One tryptophan stands out on the binding face of this target, a DUF5655 domain-containing protein from Corynebacterium. It lies in a strand, with nonpolar, acidic and basic neighbours that ask different things of a binder. The binder is a 63-residue miniprotein. The structures are predicted, and the binding outcomes are computed from their interfaces; nothing here is measured, so whether any design truly binds is unknown.

Target sequence: MHPTEEDLAGFFGTHDTERHLYDVFAGRTLAGFPGTRVKVHRTQISFYHPRLFAAVWLPVRAVRGRPEAYVVVTFMLDRQLDSPRIVESVEPRPGRWTHHVLVSTPQEIDDELLGWVEQARQLADHG
Starting binder sequence: MEIHYVGPIRVEIIRSESKTELPSIFARMVNERTGEEDVLFLDEEDYPDITAEEILELADFPQ

Folding the sequences together gives this model.
């Protein structure tokens, strides 16, 4: 199941830059992982295979030092990554680490980010 | 960690300190009868006292 254009337009509103970033991220993720289900919530867009492995959401408040337009990609792994791209990571329960990555350009949706998302998808398949 | 039940659904609410104003609430929902589950990442500034019932509504989680 994939979101309708109406769902996505409602979520992004006039945030056209962010919508484009989402489209690039989702396009590459869905092409790589057939059978991924996507659901638009009020606060995030969630990716499942069959459990949630990643989410995309819009920042709701301006934060000093951040890009004017960006989305957050969140994914869960069974370990903490050590990378400057990880703005924050937390372990909400033992052996599960959430990671937040800011994406402000299409070029940031690269093999490294998608590789992390693939690992998260594999964890969601097995766990 | 807070654990609440709404009917057959276990709702786990985990709050973390956020240094970056990114989502600091991890909300996990598991329907123990069906095995269905979902997760929401929520910003404590927007949802400082969110309840299990509100999480289920926000996620549109099947009951």
């Amino acid at each position: 199941m994939h979101p309708t254009e109406e769902d996505l337009a409602g979520f992004f509103g006039t945030h056209d830059t962010e919508r484009h970033l989402y489209d690039v991220f989702a396009g590459r993720t869905l092409a790589g992982f057939p059978g991924t289900r996507v659901k638009v919530h009020r606060t995030q867009i969630s990716f499942y295979h069959p459990r949630l492995f990643a989410a995309v959401w819009l920042p709701v408040r301006a934060v000093r030092g951040r890009p004017e337009a960006y989305v957050v990609v969140t994914f869960m792994l069974d370990r903490q990554l050590d990378s400057p791209r990880i703005v924050e990571s937390v372990e909400p329960r033992p052996g599960r680490w959430t990671h937040h990555v800011l994406v402000s350009t299409p070029q940031e949706i690269d093999d490294e980010l998608l590789g992390w998302v693939e690992q998260a998808r594999q964890l969601a398949d097995h766990g | 960690m807070e654990i609440h039940y709404v009917g057959p659904i276990r709702v786990e609410i985990i709050r973390s300190e956020s240094k970056t104003e990114l989502p600091s609430i991890f909300a996990r929902m598991v329907n123990e009868r069906t095995g269905e589950e979902d997760v929401l990442f929520l910003d404590e500034e927007d949802y400082p006292d969110i309840t299990a019932e509100e999480i289920l509504e926000l996620a549109d989680f099947p009951q």

That tryptophan is the target's W57, and the binder's L22 and P23 rest against it. Nearby on the target are the nonpolar V72, M76 and V87, the acidic E88, and the arginines R51, R61, R66 and R93. Every substitution below is in the binder. Each trial modifies the baseline, the best design so far, and a variant becomes the new baseline only if it is predicted to bind better.

### Trial 1: L22I

L22 sits in a binder loop and touches the target's W57, R66, V72, V87 and H100. How would you characterise the predicted impact of L22I on the bound state?

The bound state is predicted to be essentially unaltered, so the baseline stays. I22 keeps only W57, and nearby bonds from S18 to E88 and from T20's backbone to R66 disappear. Isoleucine is as nonpolar as leucine and the same size, which may be why the change is tolerated.

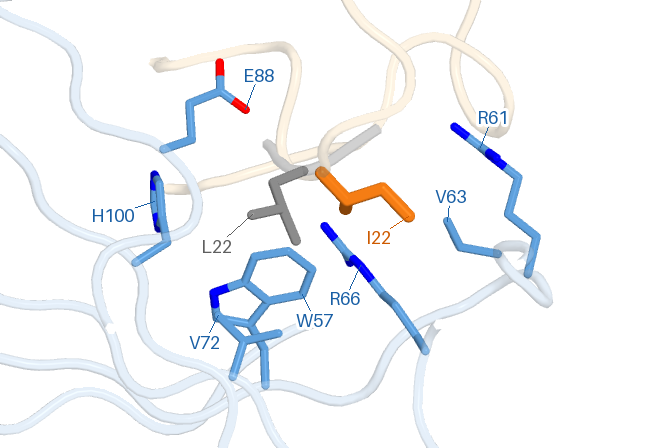
Close-up of L22I with target residues W57, R66, V72 and H100; the old side chain is gray, the new one orange and the target blue. The close-ups each come from a single predicted structure, whose polar contacts are dashed; the discussion ignores those that don't recur across predictions.

### Trial 2: P23M/E37W

P23, in the same loop, lies against the target's W57 and H100. E37, on strand 4, forms a salt bridge with R51. Is the P23M/E37W variant predicted to be the better binder here?

No, it is predicted to be far worse, and the baseline stays. Neither new side chain is placed confidently, so the contacts cannot explain the drop. Nor can the two substitutions be told apart, though E37W does remove the charge that paired with R51.

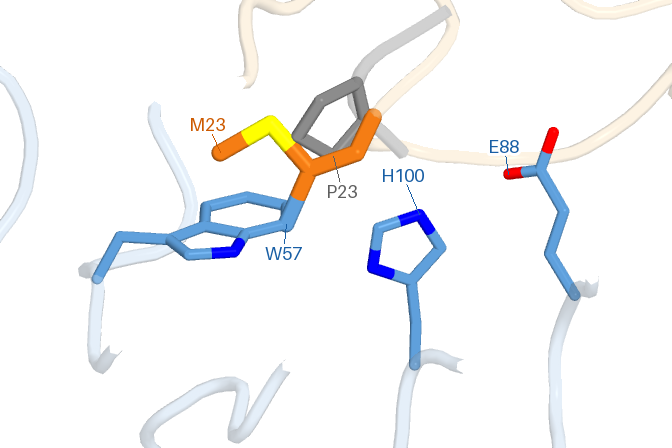
Close-up of P23M with target residues W57, E88 and H100.

### Trial 3: S18H/E21W

Both positions are in loops. S18 hydrogen-bonds to the target's E88, and E21 rests on V63. Does S18H/E21W impair predicted binding?

No; predicted binding is left about intact, without a gain, so the baseline stays. H18 finds no steady partner, and T20 loses its contacts with E88. W21 covers both V63 and R66, and its larger surface may offset those losses.

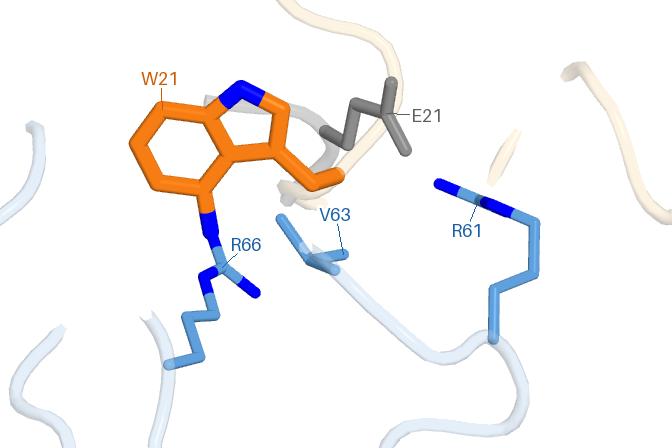
Close-up of E21W with target residues R61, V63 and R66.

### Trial 4: V39W

V39 is on strand 4. Its backbone hydrogen-bonds to the target's Q44, and its small side chain touches L52. Rank V39W against the baseline: which is predicted to bind more strongly?

The variant is predicted to be stronger, and it becomes the new baseline. The backbone bond to Q44 survives, while W39 reaches M76, P92 and R93. E12 gains a salt bridge with R93, although E37 loses its own with R51. The likely reason is size: a larger nonpolar side chain covers more of this patch than valine can.

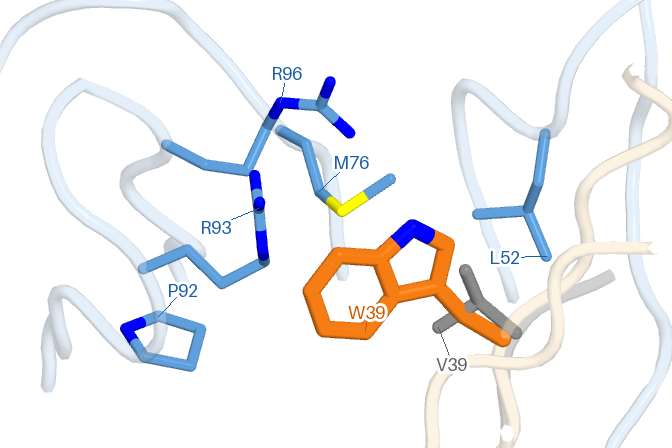
Close-up of V39W with target residues L52, M76, P92, R93 and R96.

### Trial 5: E45L

E45, in a loop after strand 4, forms a salt bridge with the target's R61. Is E45L predicted to strengthen or weaken binding?

Neither; predicted binding stays about the same, and the baseline keeps its glutamate. L45 still lies against R61, but without the charge pairing. E21's backbone now bonds to R61, and D43 touches V60. These new contacts may make up for the lost salt bridge.

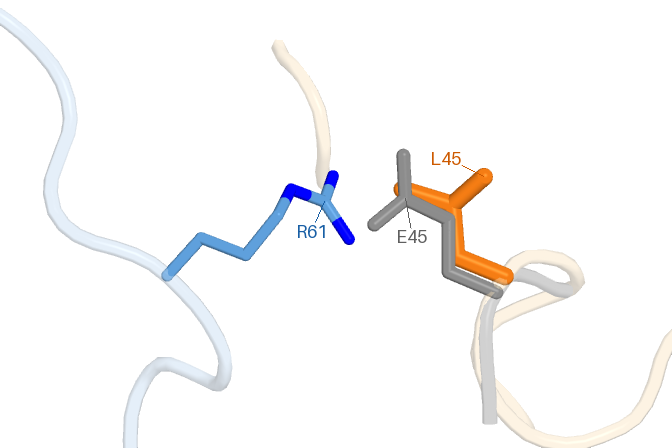
Close-up of E45L with target residue R61.

### Trial 6: T20M/W39I

T20, in a loop, hydrogen-bonds to the target's E88, and its backbone bonds to R66. W39, carried in the baseline, covers M76, P92 and R93. How would you characterise the predicted effect of T20M/W39I on the bound state?

It is predicted to be about unaltered, and the baseline stays. M20 still touches E88 but loses the hydrogen bond to it. I39 keeps M76 and the backbone bond to Q44, but not P92 or R93. Isoleucine is still nonpolar and bulkier than valine, which may be enough here, though T20M could be masking a difference.

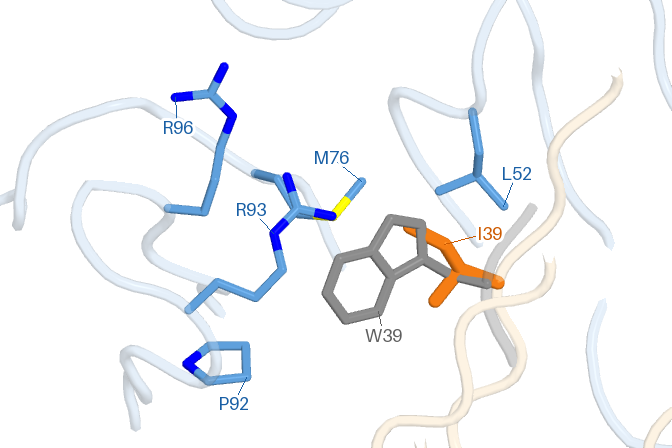
Close-up of W39I with target residues L52, M76, P92, R93 and R96.

### Trial 7: R28L/L58A

R28, on strand 3, lies against the target's R93 despite their like charges. L58, on the binder's helix, covers R42. Is the R28L/L58A variant predicted to be the better binder here?

No, it is predicted to be worse, and the baseline stays. L28 still rests on R93, whereas A58 makes only slight contact with H41 and R42. L22 also loses W57. The shorter alanine may leave too little cover over R42, but this pairing cannot say which substitution is to blame.

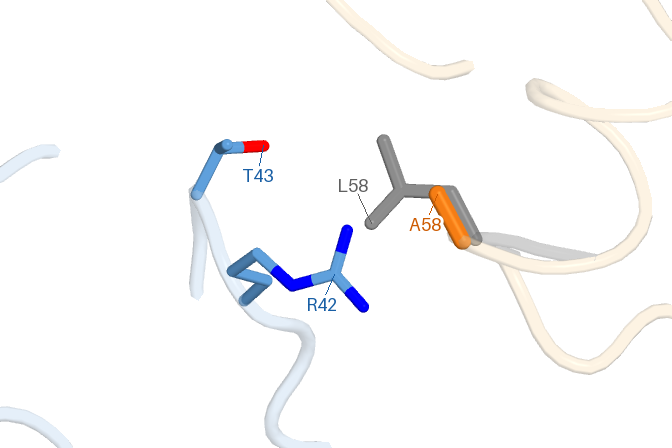
Close-up of L58A with target residues R42 and T43.

### Trial 8: L58K

The same helix position is now tested alone, with L58 again resting on the target's R42. Does L58K impair predicted binding?

Yes, binding is predicted to be impaired, and the baseline stays. K58 places a positive charge near R42, which is also positive, and E45 loses its contact with R61. Repulsion between like charges is the likely cause.

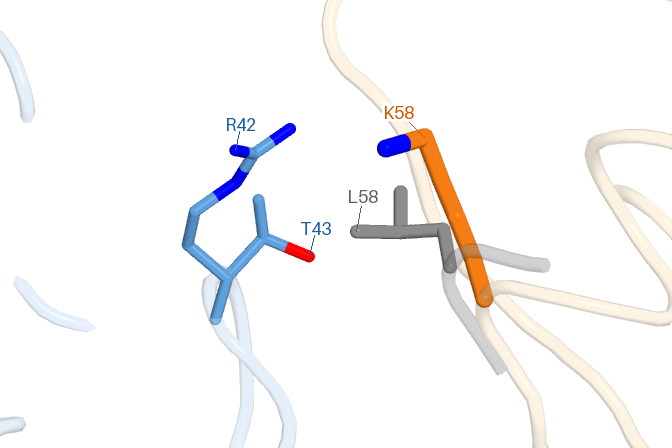
Close-up of L58K with target residues R42 and T43.

### Trial 9: F26N

F26, on strand 3, lies across the target's V90, P92 and T98. Rank F26N against the baseline: which is predicted to bind more strongly?

The variant is predicted to be much stronger, and it becomes the new baseline. N26 keeps V90, gives up P92, and gains hydrogen bonds to T98 and H100. I14 moves onto V90 as well. A polar side chain probably suits these polar neighbours better than a phenyl ring, which can form no such bonds.

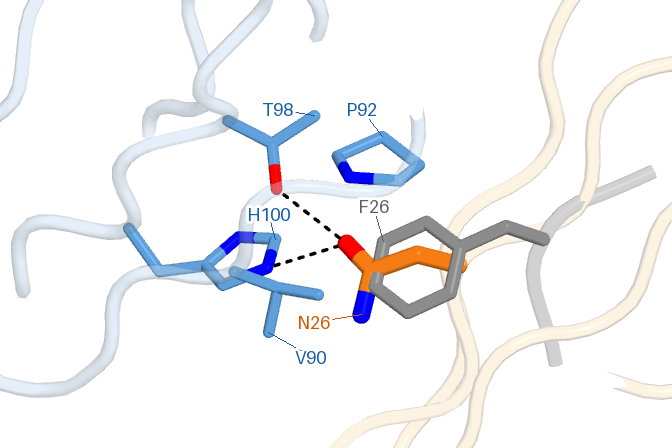
Close-up of F26N with target residues V90, P92, T98 and H100.

### Trial 10: E21I/E45L

Both positions return in new company. E21 now touches the target's V87 and L102, with its backbone bonded to R66. E45 pairs with R61 through a salt bridge and a backbone bond. Is E21I/E45L predicted to strengthen or weaken binding?

It is predicted to strengthen it, and both substitutions join the baseline. I21 keeps V87 and the bond to R66, L45 settles on V63, and S24 gains a hydrogen bond to E88. Nonpolar side chains against valines may repay the lost salt bridge. E45L alone was neutral on an earlier baseline, so the gain may need I21 or the pair, but no trial isolates this.

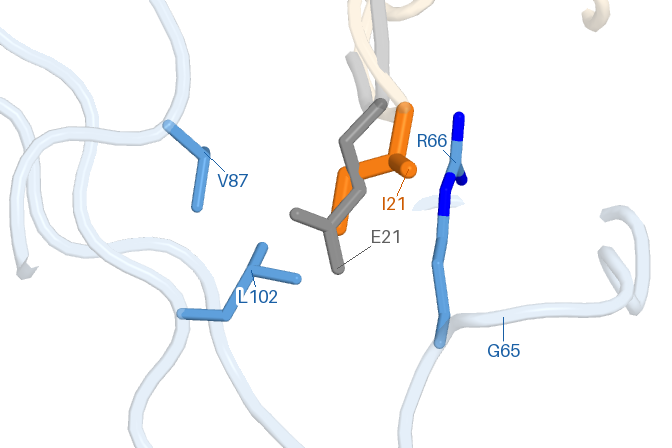
Close-up of E21I with target residues G65, R66, V87 and L102.

### Trial 11: L58F

L58, on the helix, covers the target's R42 and T43. How would you characterise the predicted impact of L58F on the bound state?

The bound state is predicted to be about unaltered, so the baseline stays. F58 covers the same two residues, and a backbone-to-backbone hydrogen bond with R42 appears. Phenylalanine is also large and uncharged, which probably explains why it can stand in for leucine.

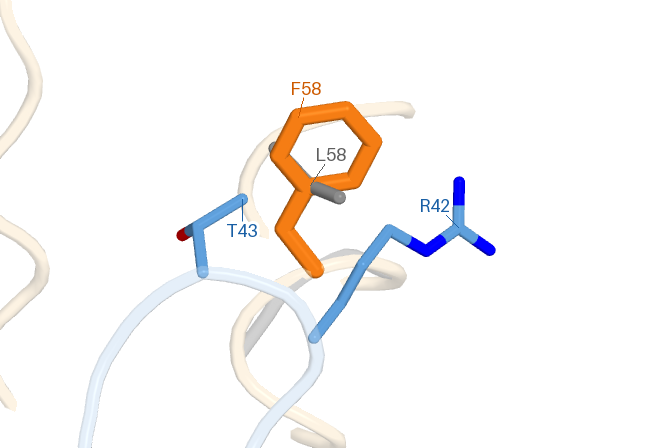
Close-up of L58F with target residues R42 and T43.

### Trial 12: D43T

D43, on strand 4, forms a salt bridge with the target's R66 and touches P59. Is the D43T variant predicted to be the better binder here?

No, it is predicted to be comparable, and the baseline stays. T43 swaps those partners for W57, D46 takes over P59, and I21 loses V87. The new contacts may compensate for the missing salt bridge.

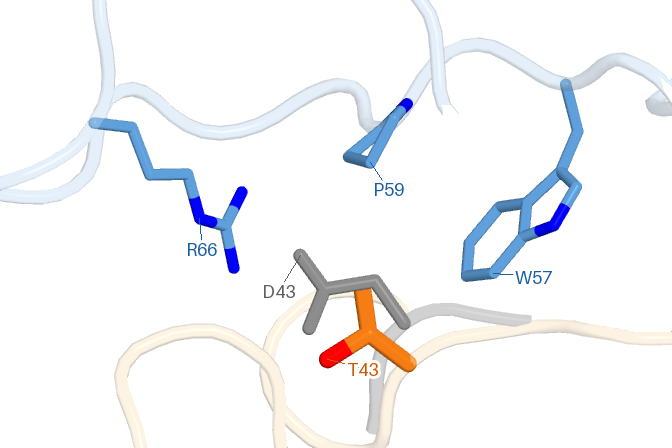
Close-up of D43T with target residues W57, P59 and R66.

### Trial 13: A59T

A59, on the helix, bonds to the target's H41 through its backbone. Does A59T impair predicted binding?

No; predicted binding is left about intact, and the baseline stays. T59 keeps the same backbone bond, which does not depend on the side chain, a likely reason for the small effect. D60 does lose its contacts with H41.

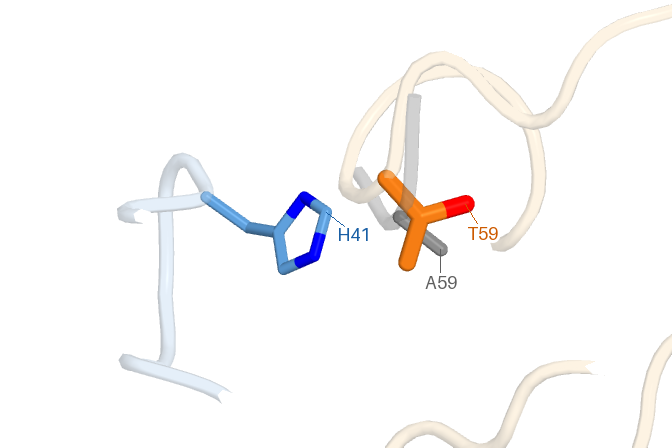
Close-up of A59T with target residue H41.

### Trial 14: T20K/R33E

T20 hydrogen-bonds to the target's E88. R33, in another loop, has no steady contact with the target. Rank T20K/R33E against the baseline: which is predicted to bind more strongly?

Neither; they look equivalent in the predictions, and the baseline stays. K20 lies against E88, where its opposite charge should be welcome, but any benefit does not show. E33 touches nothing steadily, just like R33.

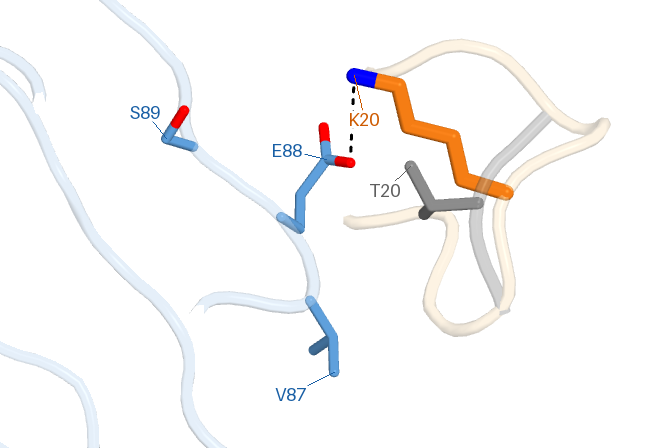
Close-up of T20K with target residues V87, E88 and S89.

### Trial 15: L42M

L42, on strand 4, rests on the target's T43. Is L42M predicted to strengthen or weaken binding?

Neither; predicted binding stays about the same, and so does the baseline. M42 leaves T43 and only grazes W57. Leucine's contact was modest to begin with, so there may be little to lose.

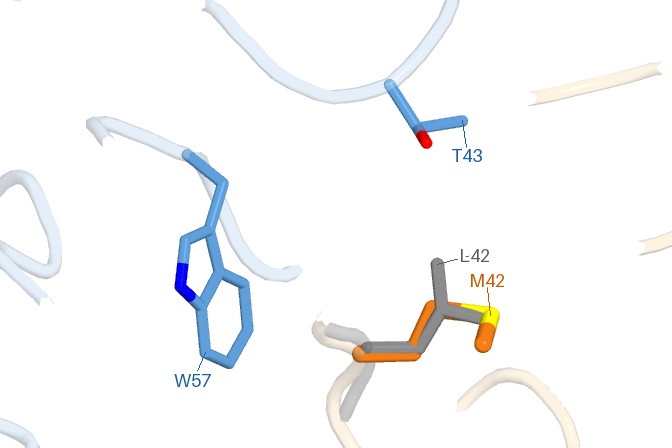
Close-up of L42M with target residues T43 and W57.

### Trial 16: F41Y

F41, on strand 4, lies among the target's L52, A55, W57, T74, T98 and H100, with its backbone bonded to Q44. How would you characterise the predicted impact of F41Y on the bound state?

It is predicted to be about unaltered, and the baseline stays. Y41 keeps everything but L52, probably because it retains the aromatic ring. Elsewhere, E12 loses its salt bridge with R93 and N26 its bond to T98, losses the outcome does not reflect.

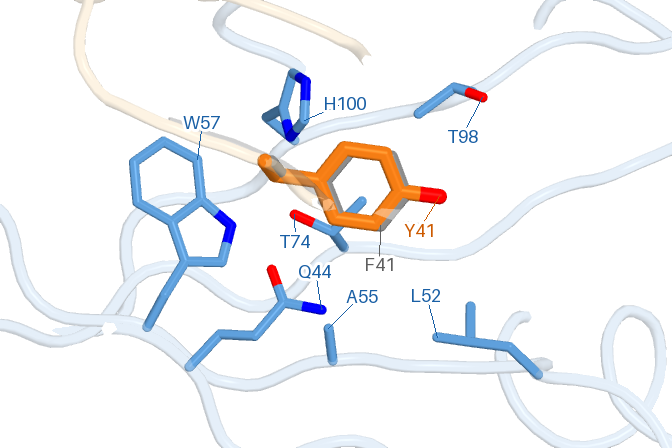
Close-up of F41Y with target residues Q44, L52, A55, W57, T74, T98 and H100.

### Trial 17: I14A

I14, on strand 2, touches the target's V90 and P92. Is the I14A variant predicted to be the better binder here?

No, it is predicted to be comparable, and the baseline stays. A14 keeps P92 but loses V90. N26 and others still cover that region, which may be why the smaller side chain costs little.

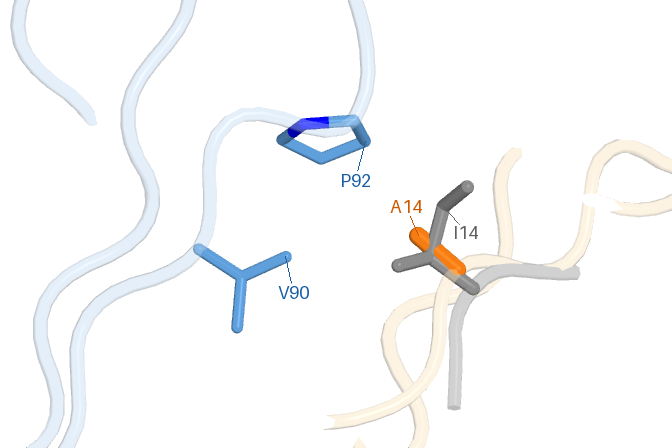
Close-up of I14A with target residues V90 and P92.

### The final design

The overall best is the baseline left by trial 10. It carries V39W, F26N, E21I and E45L, and is predicted to bind far better than the start.

Final binder sequence: MEIHYVGPIRVEIIRSESKTILPSINARMVNERTGEEDWLFLDELDYPDITAEEILELADFPQ

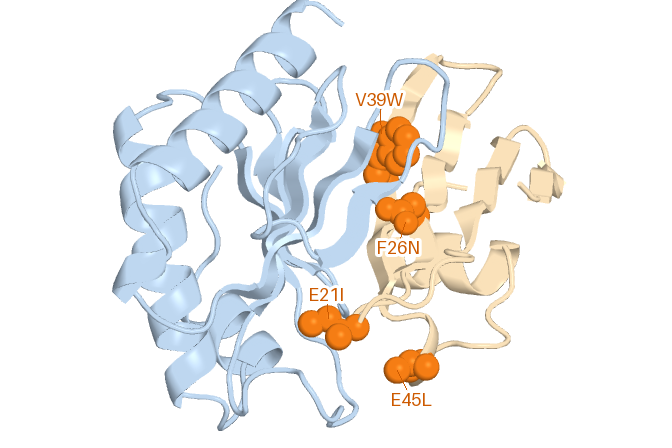
The whole final complex, with the target pale blue, the binder pale orange, and the side chains that differ from the start shown as orange spheres.

### What this target wants from a binder

The predictions favor matching each patch in kind. Facing the target's M76 and P92, position 39 does better with a large nonpolar side chain than with valine. Tryptophan is the proven choice in these models; isoleucine looked similar, but only alongside T20M.

Beside T98 and H100, position 26 favors a polar side chain that can hydrogen-bond, and asparagine gives the clearest single gain. Around V63 and V87, nonpolar side chains at positions 45 and 21 are favored as a pair, with their separate shares unsettled.

Over R42, position 58 calls for a large, uncharged, nonpolar side chain: leucine and phenylalanine both serve. Lysine there is best avoided, and alanine is suspect, though it was tried only with R28L. Near W57, position 22 accepts leucine or isoleucine, and position 41 accepts either phenylalanine or tyrosine.

P23M and E37W are best avoided together, since the predictions do not show which one does the harm. Finally, a salt bridge is not always worth protecting: losing the one at position 43 made little predicted difference.